Mutating an antibody against a putative Bacteroidota endonuclease

The target is a putative endonuclease from Bacteroidota, or possibly one domain of it, and the binder is an antibody Fv.

Target sequence: MWAFLIFSTFSMKEFYVYAIKSLERNYIYVGMTDNPERRFDEHNSGKGKATKPYAPFRMIFLEKVGPREAARKREKYLKSGVGKEFLRNLI

Starting antibody: VH: QVQLVQSGAEVKKPGASVKVSCKASGYNLLVYDLVWVRQAPGQGLEWMGDLDPETGDTFYSENFKGRVTMTRDTSTSTVYMELSSLRSEDTAVYYCARGQRFTGEIGHWGQGTLVTVSS VL: DIQMTQSPSSLSASVGDRVTITCQASQDIGIQLSWYQQKPGKAPKLLIYYTKYLGDGVPSRFSGSGSGQDYTLTISSLQPEDFATYYCLQSRHLPRTFGQGTKLEIK

Folding the sequences together gives this model.
């Protein structure tokens, strides 16, 4: 549907995959977002449900991926055992 | 490991320009900015500006507006600071450094580059 | 621009003393305050970030506290290697601004 493609091009977002490290605990969280600065502020103000007990954070990894589905695949890799080990080596 | 290696000392005359290089090695530059800070002899630290290494976007201190230009060469992982219309009060050690974009601290510093401006 | 005022400008102390250095911001900077140590002829070294968290390899005798506009660096028991100049930096607002420095000397 060419009307659908027109909407996609006007509203297409670039997605990032990121990792944050708790400053208080031994804890790394991996997520994806279209706005890394807003999402980081949310985690550090206690608005992330899963991350609230571990705030505040430092960002240790950020990667621009592009399409949502590609970013979700990359996110899944970084949440895996191999991906987590890669992230631990960044600290 | 993170390393910031700067070009060597320079001696310049008033009115000249100087261009200091800073080769940054290490990982993932998206979480970091490149920061330039100078220190005149016996004086405090003075922030000059920030460079976003991914986009090339810059933000300069008003004290240097119009005289400072910061650039990058992504193929060599090198950033540059050029200061024009040099004056004797520009004699200082110039540092490049890596600032954390989200938390703001400057965790890693280059060795510094002495620029001496004398007639 | 945010002005950062350090106190004192210089300080003499003996090994083993408890030392405090303060930094006051001209407006609220939250927790985005960092502390640096600099010895003559050397680049600055990060001591404390986010007001209170130790930089890598920084001894636990260093601590930071504060919020809003008032911040403190404390050395609980001064060692010979701690004689240096100390700077605060705010990074909450652009432009980034350093305090003017506090020179810590041996008594």
């Amino acid at each position: 549907m060419w009307a659908f493609l027109i909407f996609s091009t006007f509203s297409m977002k670039e997605f990032y995959v990121y990792a944050i490290k708790s400053l208080e605990r031994n804890y790394i969280y991996v997520g994806m977002t279209d706005n890394p600065e807003r999402r980081f502020d949310e985690h550090n103000s206690g608005k992330g449900k899963a991350t609230k007990p571990y705030a505040p954070f430092r960002m240790i990894f950020l990667e621009k991926v592009g399409p949502r589905e590609a970013a979700r695949k990359r996110e899944k890799y970084l949440k895996s055992g191999v991906g987590k080990e890669f992230l631990r080596n960044l600290i | 490991q993170v390393q910031l290696v700067q070009s060597g000392a320079e001696v310049k005359k008033p009115g000249a320009s100087v261009k200091v290089s800073c080769k940054a090695s290490g990982y993932n530059l998206l979480v970091y900015d490149l920061v330039w800070v100078r220190q005149a002899p016996g004086q405090g630290l003075e922030w000059m500006g920030d460079l976003d290494p991914e986009t090339g976007d810059t933000f300069y201190s008003e004290n240097f507006k119009g005289r400072v230009t910061m650039t990058r060469d992504t193929s060599t992982s090198t950033v540059y600071m050029e200061l024009s219309s040099l004056r004797s009060e520009d004699t200082a050690v110039y540092y490049c450094a890596r600032g954390q974009r989200f938390t703001g601290e400057i965790g890693h510093w280059g060795q510094g580059t002495l620029v001496t401006v004398s007639s | 621009d945010i002005q950062m005022t350090q106190s004192p400008s210089s300080l003499s102390a003996s090994v083993g003393d408890r030392v405090t250095i303060t930094c006051q911001a001209s407006q609220d900077i939250g927790i985005q305050l960092s502390w640096y140590q600099q010895k003559p002829g050397k680049a600055p070294k990060l001591l404390i970030y986010y007001t209170k968290y130790l930089g890598d390899g920084v001894p636990s005798r260093f601590s930071g506290s504060g919020s809003g506009q008032d911040y403190t660096l404390t050395i609980s028991s001064l060692q010979p290697e701690d004689f240096a100049t100390y700077y605060c930096l705010q990074s909450r607002h652009l432009p980034r601004t350093f305090g003017q420095g506090t020179k810590l000397e041996i008594k």

The starting site centres on the target strand from Arg58 to Glu63. Beside it lie a helix bearing Pro36, Glu37, Phe40 and Asn44, and the loop residues Leu23, Glu24 and Pro56. Antibody residues are marked H: for heavy or L: for light, and unmarked residues are the target's. Numbering runs sequentially along each chain.

Every structure and outcome here comes from computation, and no affinity has been measured. Each step mutates the running best, initially the starting antibody, and is compared with it.

Step 1. The mutations are H:Tyr27Val/H:Phe102Val/H:Glu105Gln. H:Tyr27 has no lasting target contact, H:Phe102 nestles among Pro36, Glu37, Phe40, Met59 and Leu62, and H:Glu105 forms a salt bridge with Arg58. The variant is a far poorer predicted binder and is dropped. It cannot be placed reliably on the target. Valine probably cannot span the space the ring fills between helix and strand, and glutamine lacks the charge to pair with Arg58.

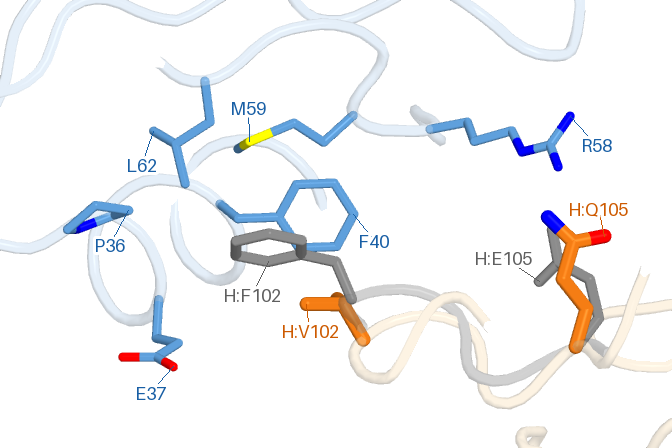
H:Phe102Val/H:Glu105Gln overlaid on the earlier pose near Phe40, Arg58 and Met59, with old side chains gray, new ones orange and target residues blue. Only one of the repeated predictions is pictured each time, with dashes for its possible hydrogen bonds; the text follows the consensus of the predictions, so the two can differ.

Step 2. H:Tyr27His/H:Val31Thr changes the same tyrosine and a valine resting against Met59, Phe61 and Leu62. Computed binding goes down, so the start remains the running best. H:His27 reaches Leu90, while H:Thr31 keeps the valine's partners and adds Ile60. The contacts alone do not explain the decline, but threonine's hydroxyl may be a poor match for this hydrophobic stretch.

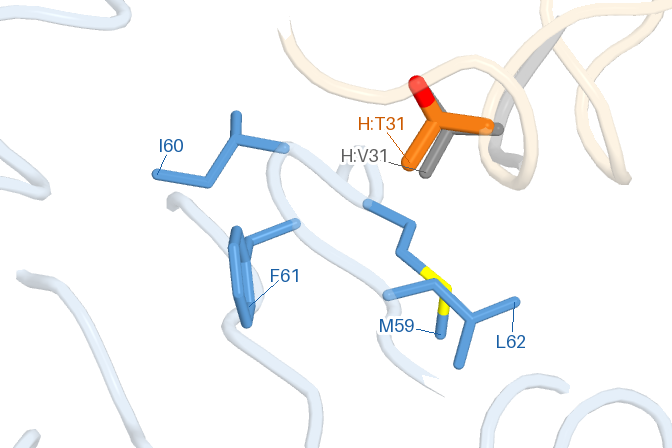
H:Val31Thr beside Met59, Ile60, Phe61 and Leu62.

Step 3. H:Val31Tyr/H:Gln100His alters that valine along with a CDR-H3 glutamine that hydrogen-bonds to the backbone of Met59. The pair is predicted to be severely damaging and is set aside. No dependable binding geometry emerges. Tyrosine may be too bulky for the valine's place against the strand, though either mutation could be responsible.

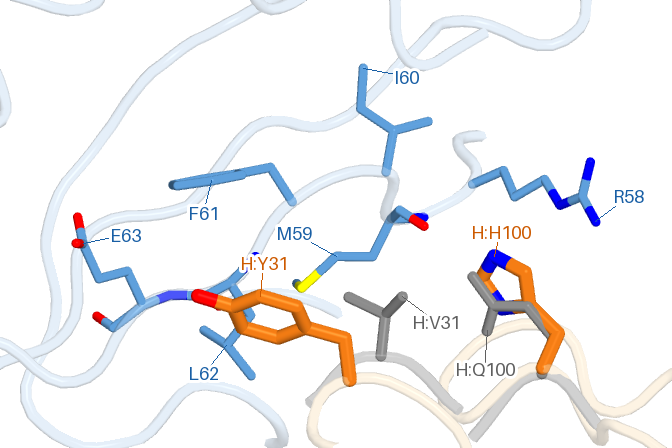
H:Val31Tyr/H:Gln100His overlaid on the earlier pose along Arg58 to Glu63.

Step 4. Next comes H:Phe102Trp/L:Lys52Leu/L:Tyr53Thr. H:Phe102 sits between helix and strand, and L:Lys52 grazes Glu24. L:Tyr53 covers Leu23, Glu24 and Pro56, with a hydrogen bond to Glu24. This variant ranks much worse and is discarded, its placement uncertain. Tryptophan could overfill the phenylalanine's site, and threonine is probably too short to do the tyrosine's work.

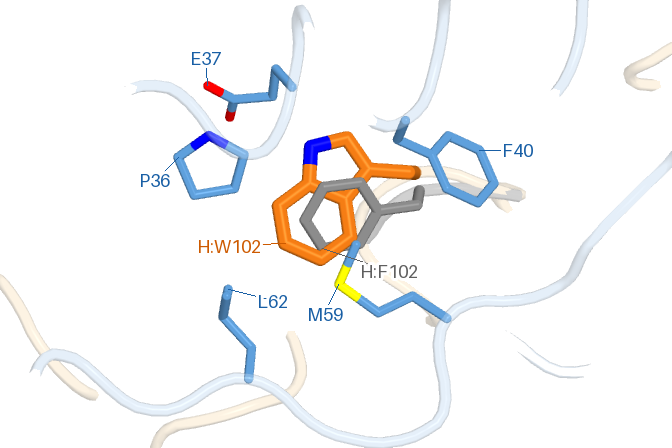
H:Phe102Trp overlaid on the earlier pose among Pro36, Glu37, Phe40, Met59 and Leu62.

Step 5. In H:Leu30Lys/H:Thr103Val, the original leucine lies against Leu62 and Glu63, and the threonine against Phe40 and Arg58. The result is a poorer predicted binder and is not kept. Neither new residue holds a stable contact, and H:Phe102 loses Leu62. Lysine might seem a natural partner for Glu63, but no salt bridge appears. Nonpolar contact with Leu62 may be worth more here.

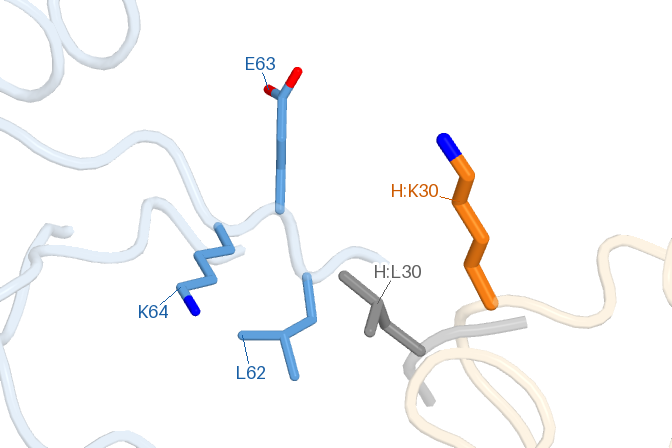
H:Leu30Lys near Leu62, Glu63 and Lys64.

Step 6. H:Val31Asp/H:Gln100His revisits the valine on Met59, Phe61 and Leu62 and the glutamine bonded to the Met59 backbone. Computed binding falls sharply, and the running best stands. The complex has no trustworthy arrangement. Burying a carboxylate against a hydrophobic strand is a plausible cost, but the histidine's share is unresolved.

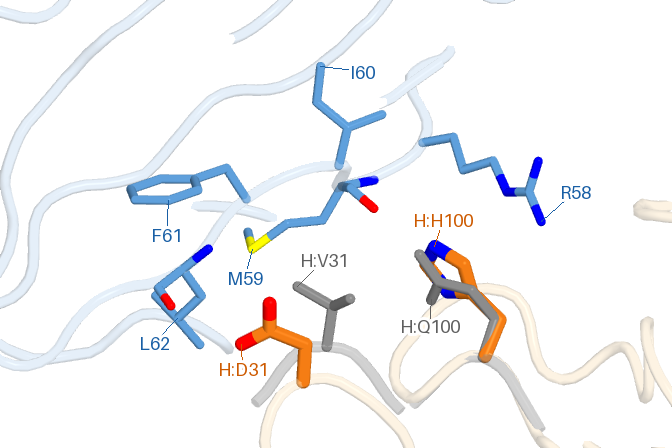
H:Val31Asp/H:Gln100His overlaid on the earlier pose along Arg58 to Leu62.

Step 7. H:Val31Leu/L:Tyr50Leu pairs the strand-facing valine with a CDR-L2 tyrosine that touches Leu23 and hydrogen-bonds to Asn44. The change is predicted to be heavily damaging and is rejected. No reliable docking is found. Leucine cannot make the tyrosine's hydrogen bond. At H:31 it stays hydrophobic but branches farther from the backbone than valine, so shape may matter too.

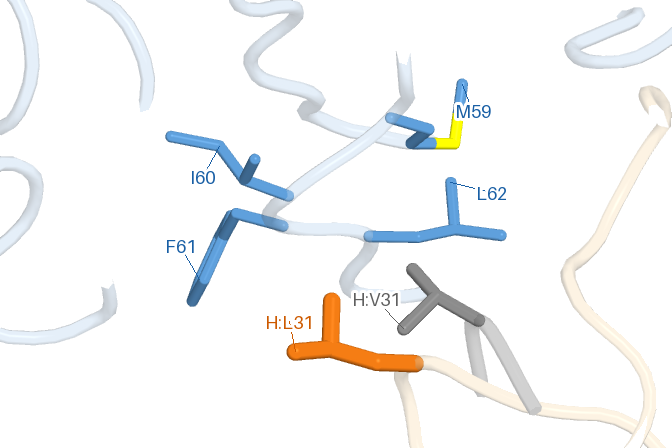
H:Val31Leu beside Met59, Ile60, Phe61 and Leu62.

Step 8. H:Gln100His/L:Tyr49Leu replaces the glutamine bonded to Met59 and a framework tyrosine that leans on Leu23. The variant ranks better and becomes the running best. H:His100 keeps the backbone hydrogen bond and also lies against Arg58 and Met59, while L:Leu49 only brushes Arg58. The ring plausibly adds contact area without giving up the polar anchor, though the two mutations cannot be separated. Its presence here points to H:31 as the likelier trouble in steps 3 and 6.

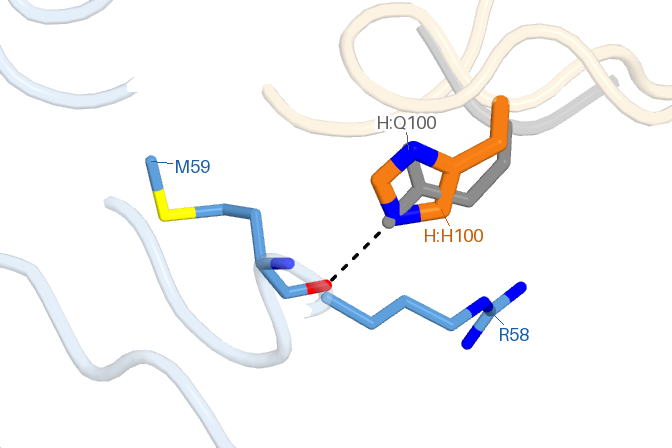
H:Gln100His beside Arg58 and Met59.

Step 9. H:Phe102Val/L:Ile31Ser changes the ring between helix and strand, plus a CDR-L1 isoleucine with no regular target contact. The variant is a much poorer predicted binder and goes no further. As in step 1, its position on the target is unresolved. Valine at H:102 is common to both, which strengthens the inference that the phenylalanine is needed.

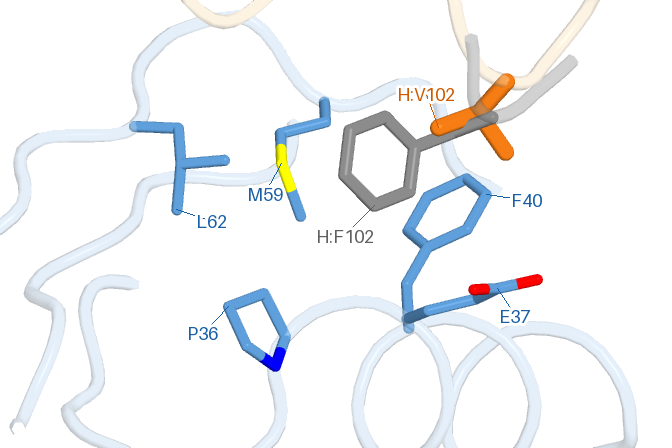
H:Phe102Val among Pro36, Glu37, Phe40, Met59 and Leu62.

Step 10. H:Val31Ile/H:Asp33Ile takes the valine on Met59, Phe61 and Leu62 together with a nearby aspartate that has no consistent target partner. Computed binding goes up, and both mutations are carried forward. H:Ile31 adds Ile60, while H:Ile33 still has no partner. The antibody shifts, bringing H:Leu30 onto Phe10, and H:Asp50 and H:Asp52 onto Phe7. Isoleucine keeps valine's branching at the beta carbon and adds nonpolar surface, which may suit the strand. Removing the aspartate's charge might also ease the approach of the target's hydrophobic N-terminal segment.

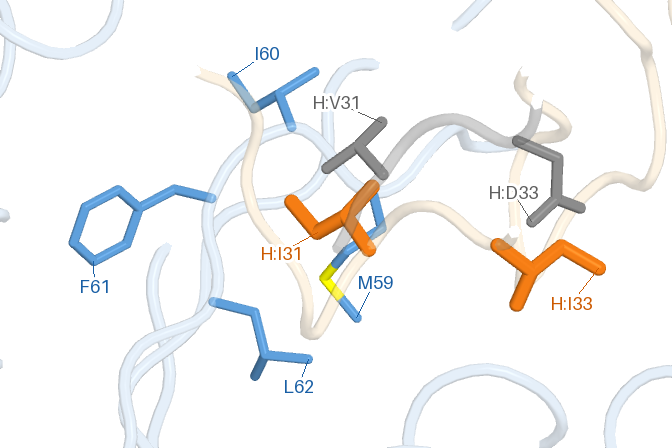
H:Val31Ile/H:Asp33Ile with Met59, Ile60, Phe61 and Leu62.

Step 11. The mutations are H:Leu30Ile/H:Glu105Asp/L:His93Asn. H:Leu30 now meets Phe10, Tyr16, Leu62 and Glu63. H:Glu105 only skims Arg58 in this design, as L:His93 does Met1 and Ala3. The variant ranks far worse and is dropped. The antibody moves, H:Ile30 retains only Leu62, and L:Asn93 loses touch. The Phe7 contacts of H:Asp50 and H:Asp52 go, as does a hydrogen bond from H:Asn28 to the Leu62 backbone. A salt bridge from H:Asp105 to Arg58 does not compensate. Leucine's particular shape may be what lets H:30 reach both the strand and Phe10.

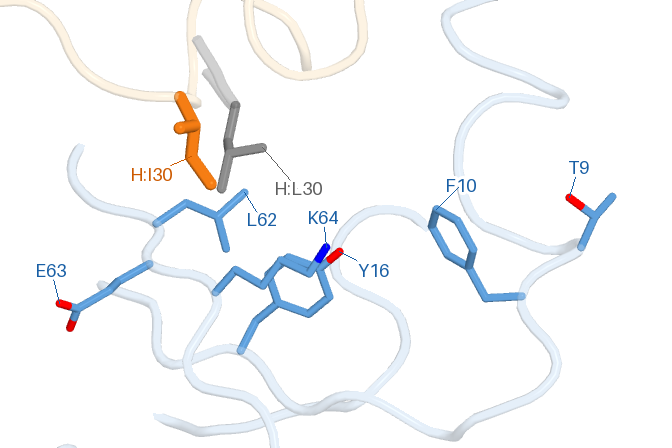
H:Leu30Ile near Phe10, Tyr16, Leu62 and Glu63.

Step 12. In H:Ile33Val/H:Phe59Leu/L:Ser91Met, the isoleucine has no stable partner, the phenylalanine touches Ile6, and the serine grazes Ala3. The set is predicted to be advantageous and becomes the running best. H:Val33 meets Phe4, H:Leu59 reaches both Ile6 and Phe7, and L:Met91 lies against Trp2. L:Leu49 also picks up Leu23, though L:Lys52 loses a salt bridge to Glu24. Aliphatic side chains fitting around the aromatic N-terminal segment are a likely shared source of the gain.

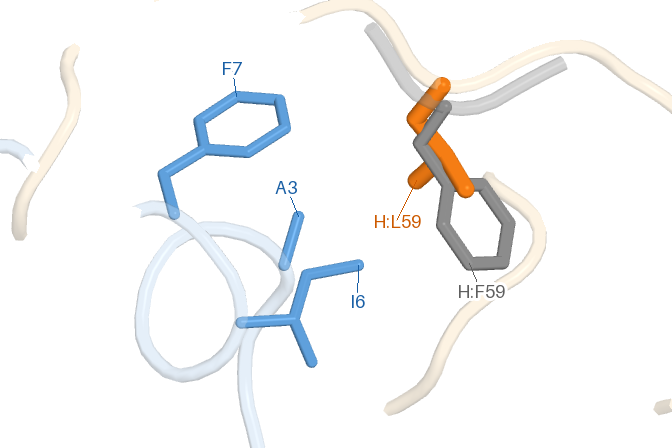
H:Phe59Leu near Ala3, Ile6 and Phe7.

Step 13. H:Glu54Ser/H:Arg101Gln/L:Tyr53Asn shortens three side chains. H:Glu54 touches Thr9, H:Arg101 runs along Phe4, Thr9 and Phe10 and hydrogen-bonds to Thr9, and L:Tyr53 holds Leu23, Glu24 and Pro56. Computed binding drops steeply, so none is kept. H:Ser54 and H:Gln101 lose contact, and L:Asn53 keeps only Leu23. The hydrogen bond from H:Asp52 to Thr9 and the light chain contacts of L:Met91 and L:Leu94 also vanish, although L:Lys52 regains its salt bridge. The shorter side chains probably loosen the hold on two target loops at once.

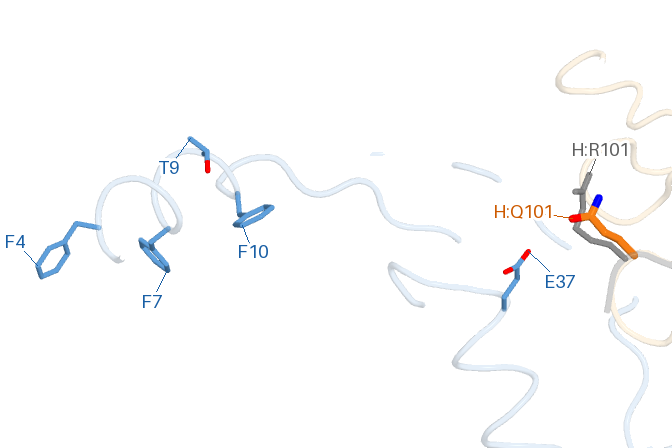
H:Arg101Gln near Phe4, Phe7, Thr9 and Phe10.

Step 14. H:Thr58Trp/L:Met91Leu/L:Arg96Ile changes a threonine that brushes Phe7 and two CDR-L3 residues that rest against Trp2. It ranks worse, leaving the running best in place. L:Leu91 touches Trp2 and Phe4 and makes a backbone hydrogen bond with Ala3, L:Ile96 meets Phe4, and H:Trp58 merely grazes Ile6. However, H:Asp52 and H:Leu59 lose Phe7, and H:Glu54 loses Thr9. The gains near the target's tip may come at the expense of the hold by CDR-H2.

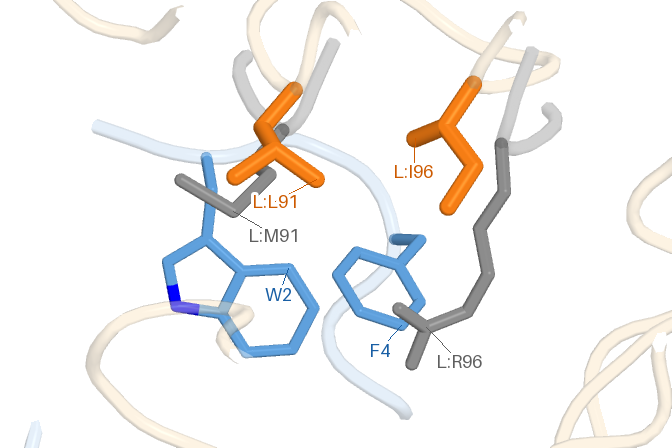
L:Met91Leu/L:Arg96Ile beside Trp2 and Phe4.

Step 15. H:Arg101Phe/H:Phe102Ile/L:Met91Phe replaces the arginine bonded to Thr9, the methionine on Trp2, and the phenylalanine that now touches Phe10 as well as the helix and strand. This is a far poorer predicted binder and is abandoned. No credible placement results. Phenylalanine cannot supply the arginine's hydrogen bond, and isoleucine probably leaves part of the H:102 site empty. More aromatic residues do not automatically suit an aromatic target.

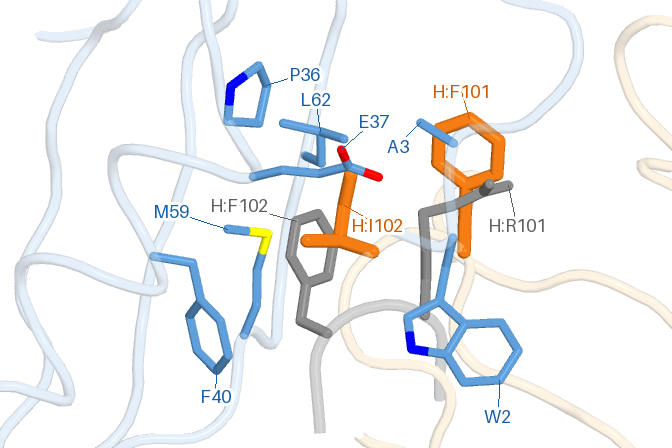
H:Arg101Phe/H:Phe102Ile with Trp2, Ala3, Phe40, Met59 and Leu62.

Step 16. H:Arg101Leu/L:Met91Asn again changes the arginine along Phe4, Thr9 and Phe10 and the methionine on Trp2. The pair is predicted to be strongly damaging and is not adopted. L:Asn91 still touches Trp2, but H:Leu101 makes only a backbone hydrogen bond with Ala3. H:Leu30 loses Phe10, and H:Asp52 and H:Glu54 lose Thr9. Arginine's long stem and polar tip may help position this loop, a job that glutamine, phenylalanine and leucine seem unable to do.

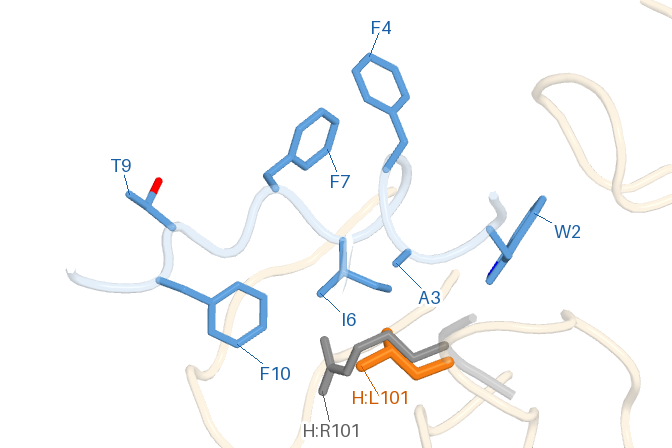
H:Arg101Leu beside Ala3, Phe4, Thr9 and Phe10.

The overall best is the design from step 12, a far better predicted binder than the start, with a confidently modelled interface. It differs from the start by H:Val31Ile/H:Asp33Val/H:Phe59Leu/H:Gln100His/L:Tyr49Leu/L:Ser91Met.

Final antibody: VH: QVQLVQSGAEVKKPGASVKVSCKASGYNLLIYVLVWVRQAPGQGLEWMGDLDPETGDTLYSENFKGRVTMTRDTSTSTVYMELSSLRSEDTAVYYCARGHRFTGEIGHWGQGTLVTVSS VL: DIQMTQSPSSLSASVGDRVTITCQASQDIGIQLSWYQQKPGKAPKLLILYTKYLGDGVPSRFSGSGSGQDYTLTISSLQPEDFATYYCLQMRHLPRTFGQGTKLEIK

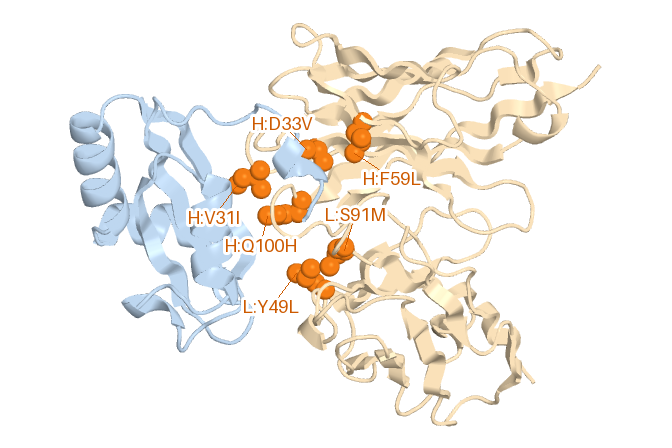
The whole final complex, with the target pale blue, the antibody pale orange and side chains that differ from the start as orange spheres.

Since every step changed several residues, the preferences at single positions are inferences. Along the strand, the predictions favor leucine at H:30 and a nonpolar, beta-branched residue at H:31, with isoleucine in the best design. They favor histidine at H:100 to bond with the Met59 backbone, and phenylalanine at H:102 to fill the space between strand and helix. H:Thr103 and H:Glu105 attend Arg58, while L:Tyr50 and L:Tyr53 cover Leu23 and Pro56.

Around the N-terminal segment, the predictions favor aliphatic side chains: valine at H:33 for Phe4, leucine at H:59 for Ile6 and Phe7, and methionine at L:91 for Trp2. They also favor keeping H:Arg101 and H:Asp52, which hydrogen-bond to Thr9.

They argue against charge at H:30, polar or bulky residues at H:31, smaller or larger replacements for H:Phe102, and shortening H:Arg101 or the CDR-L2 tyrosines. Overall, they favor holding the strand and the N-terminal segment together, and a new salt bridge or hydrogen bond does not appear to repay a looser fit on either.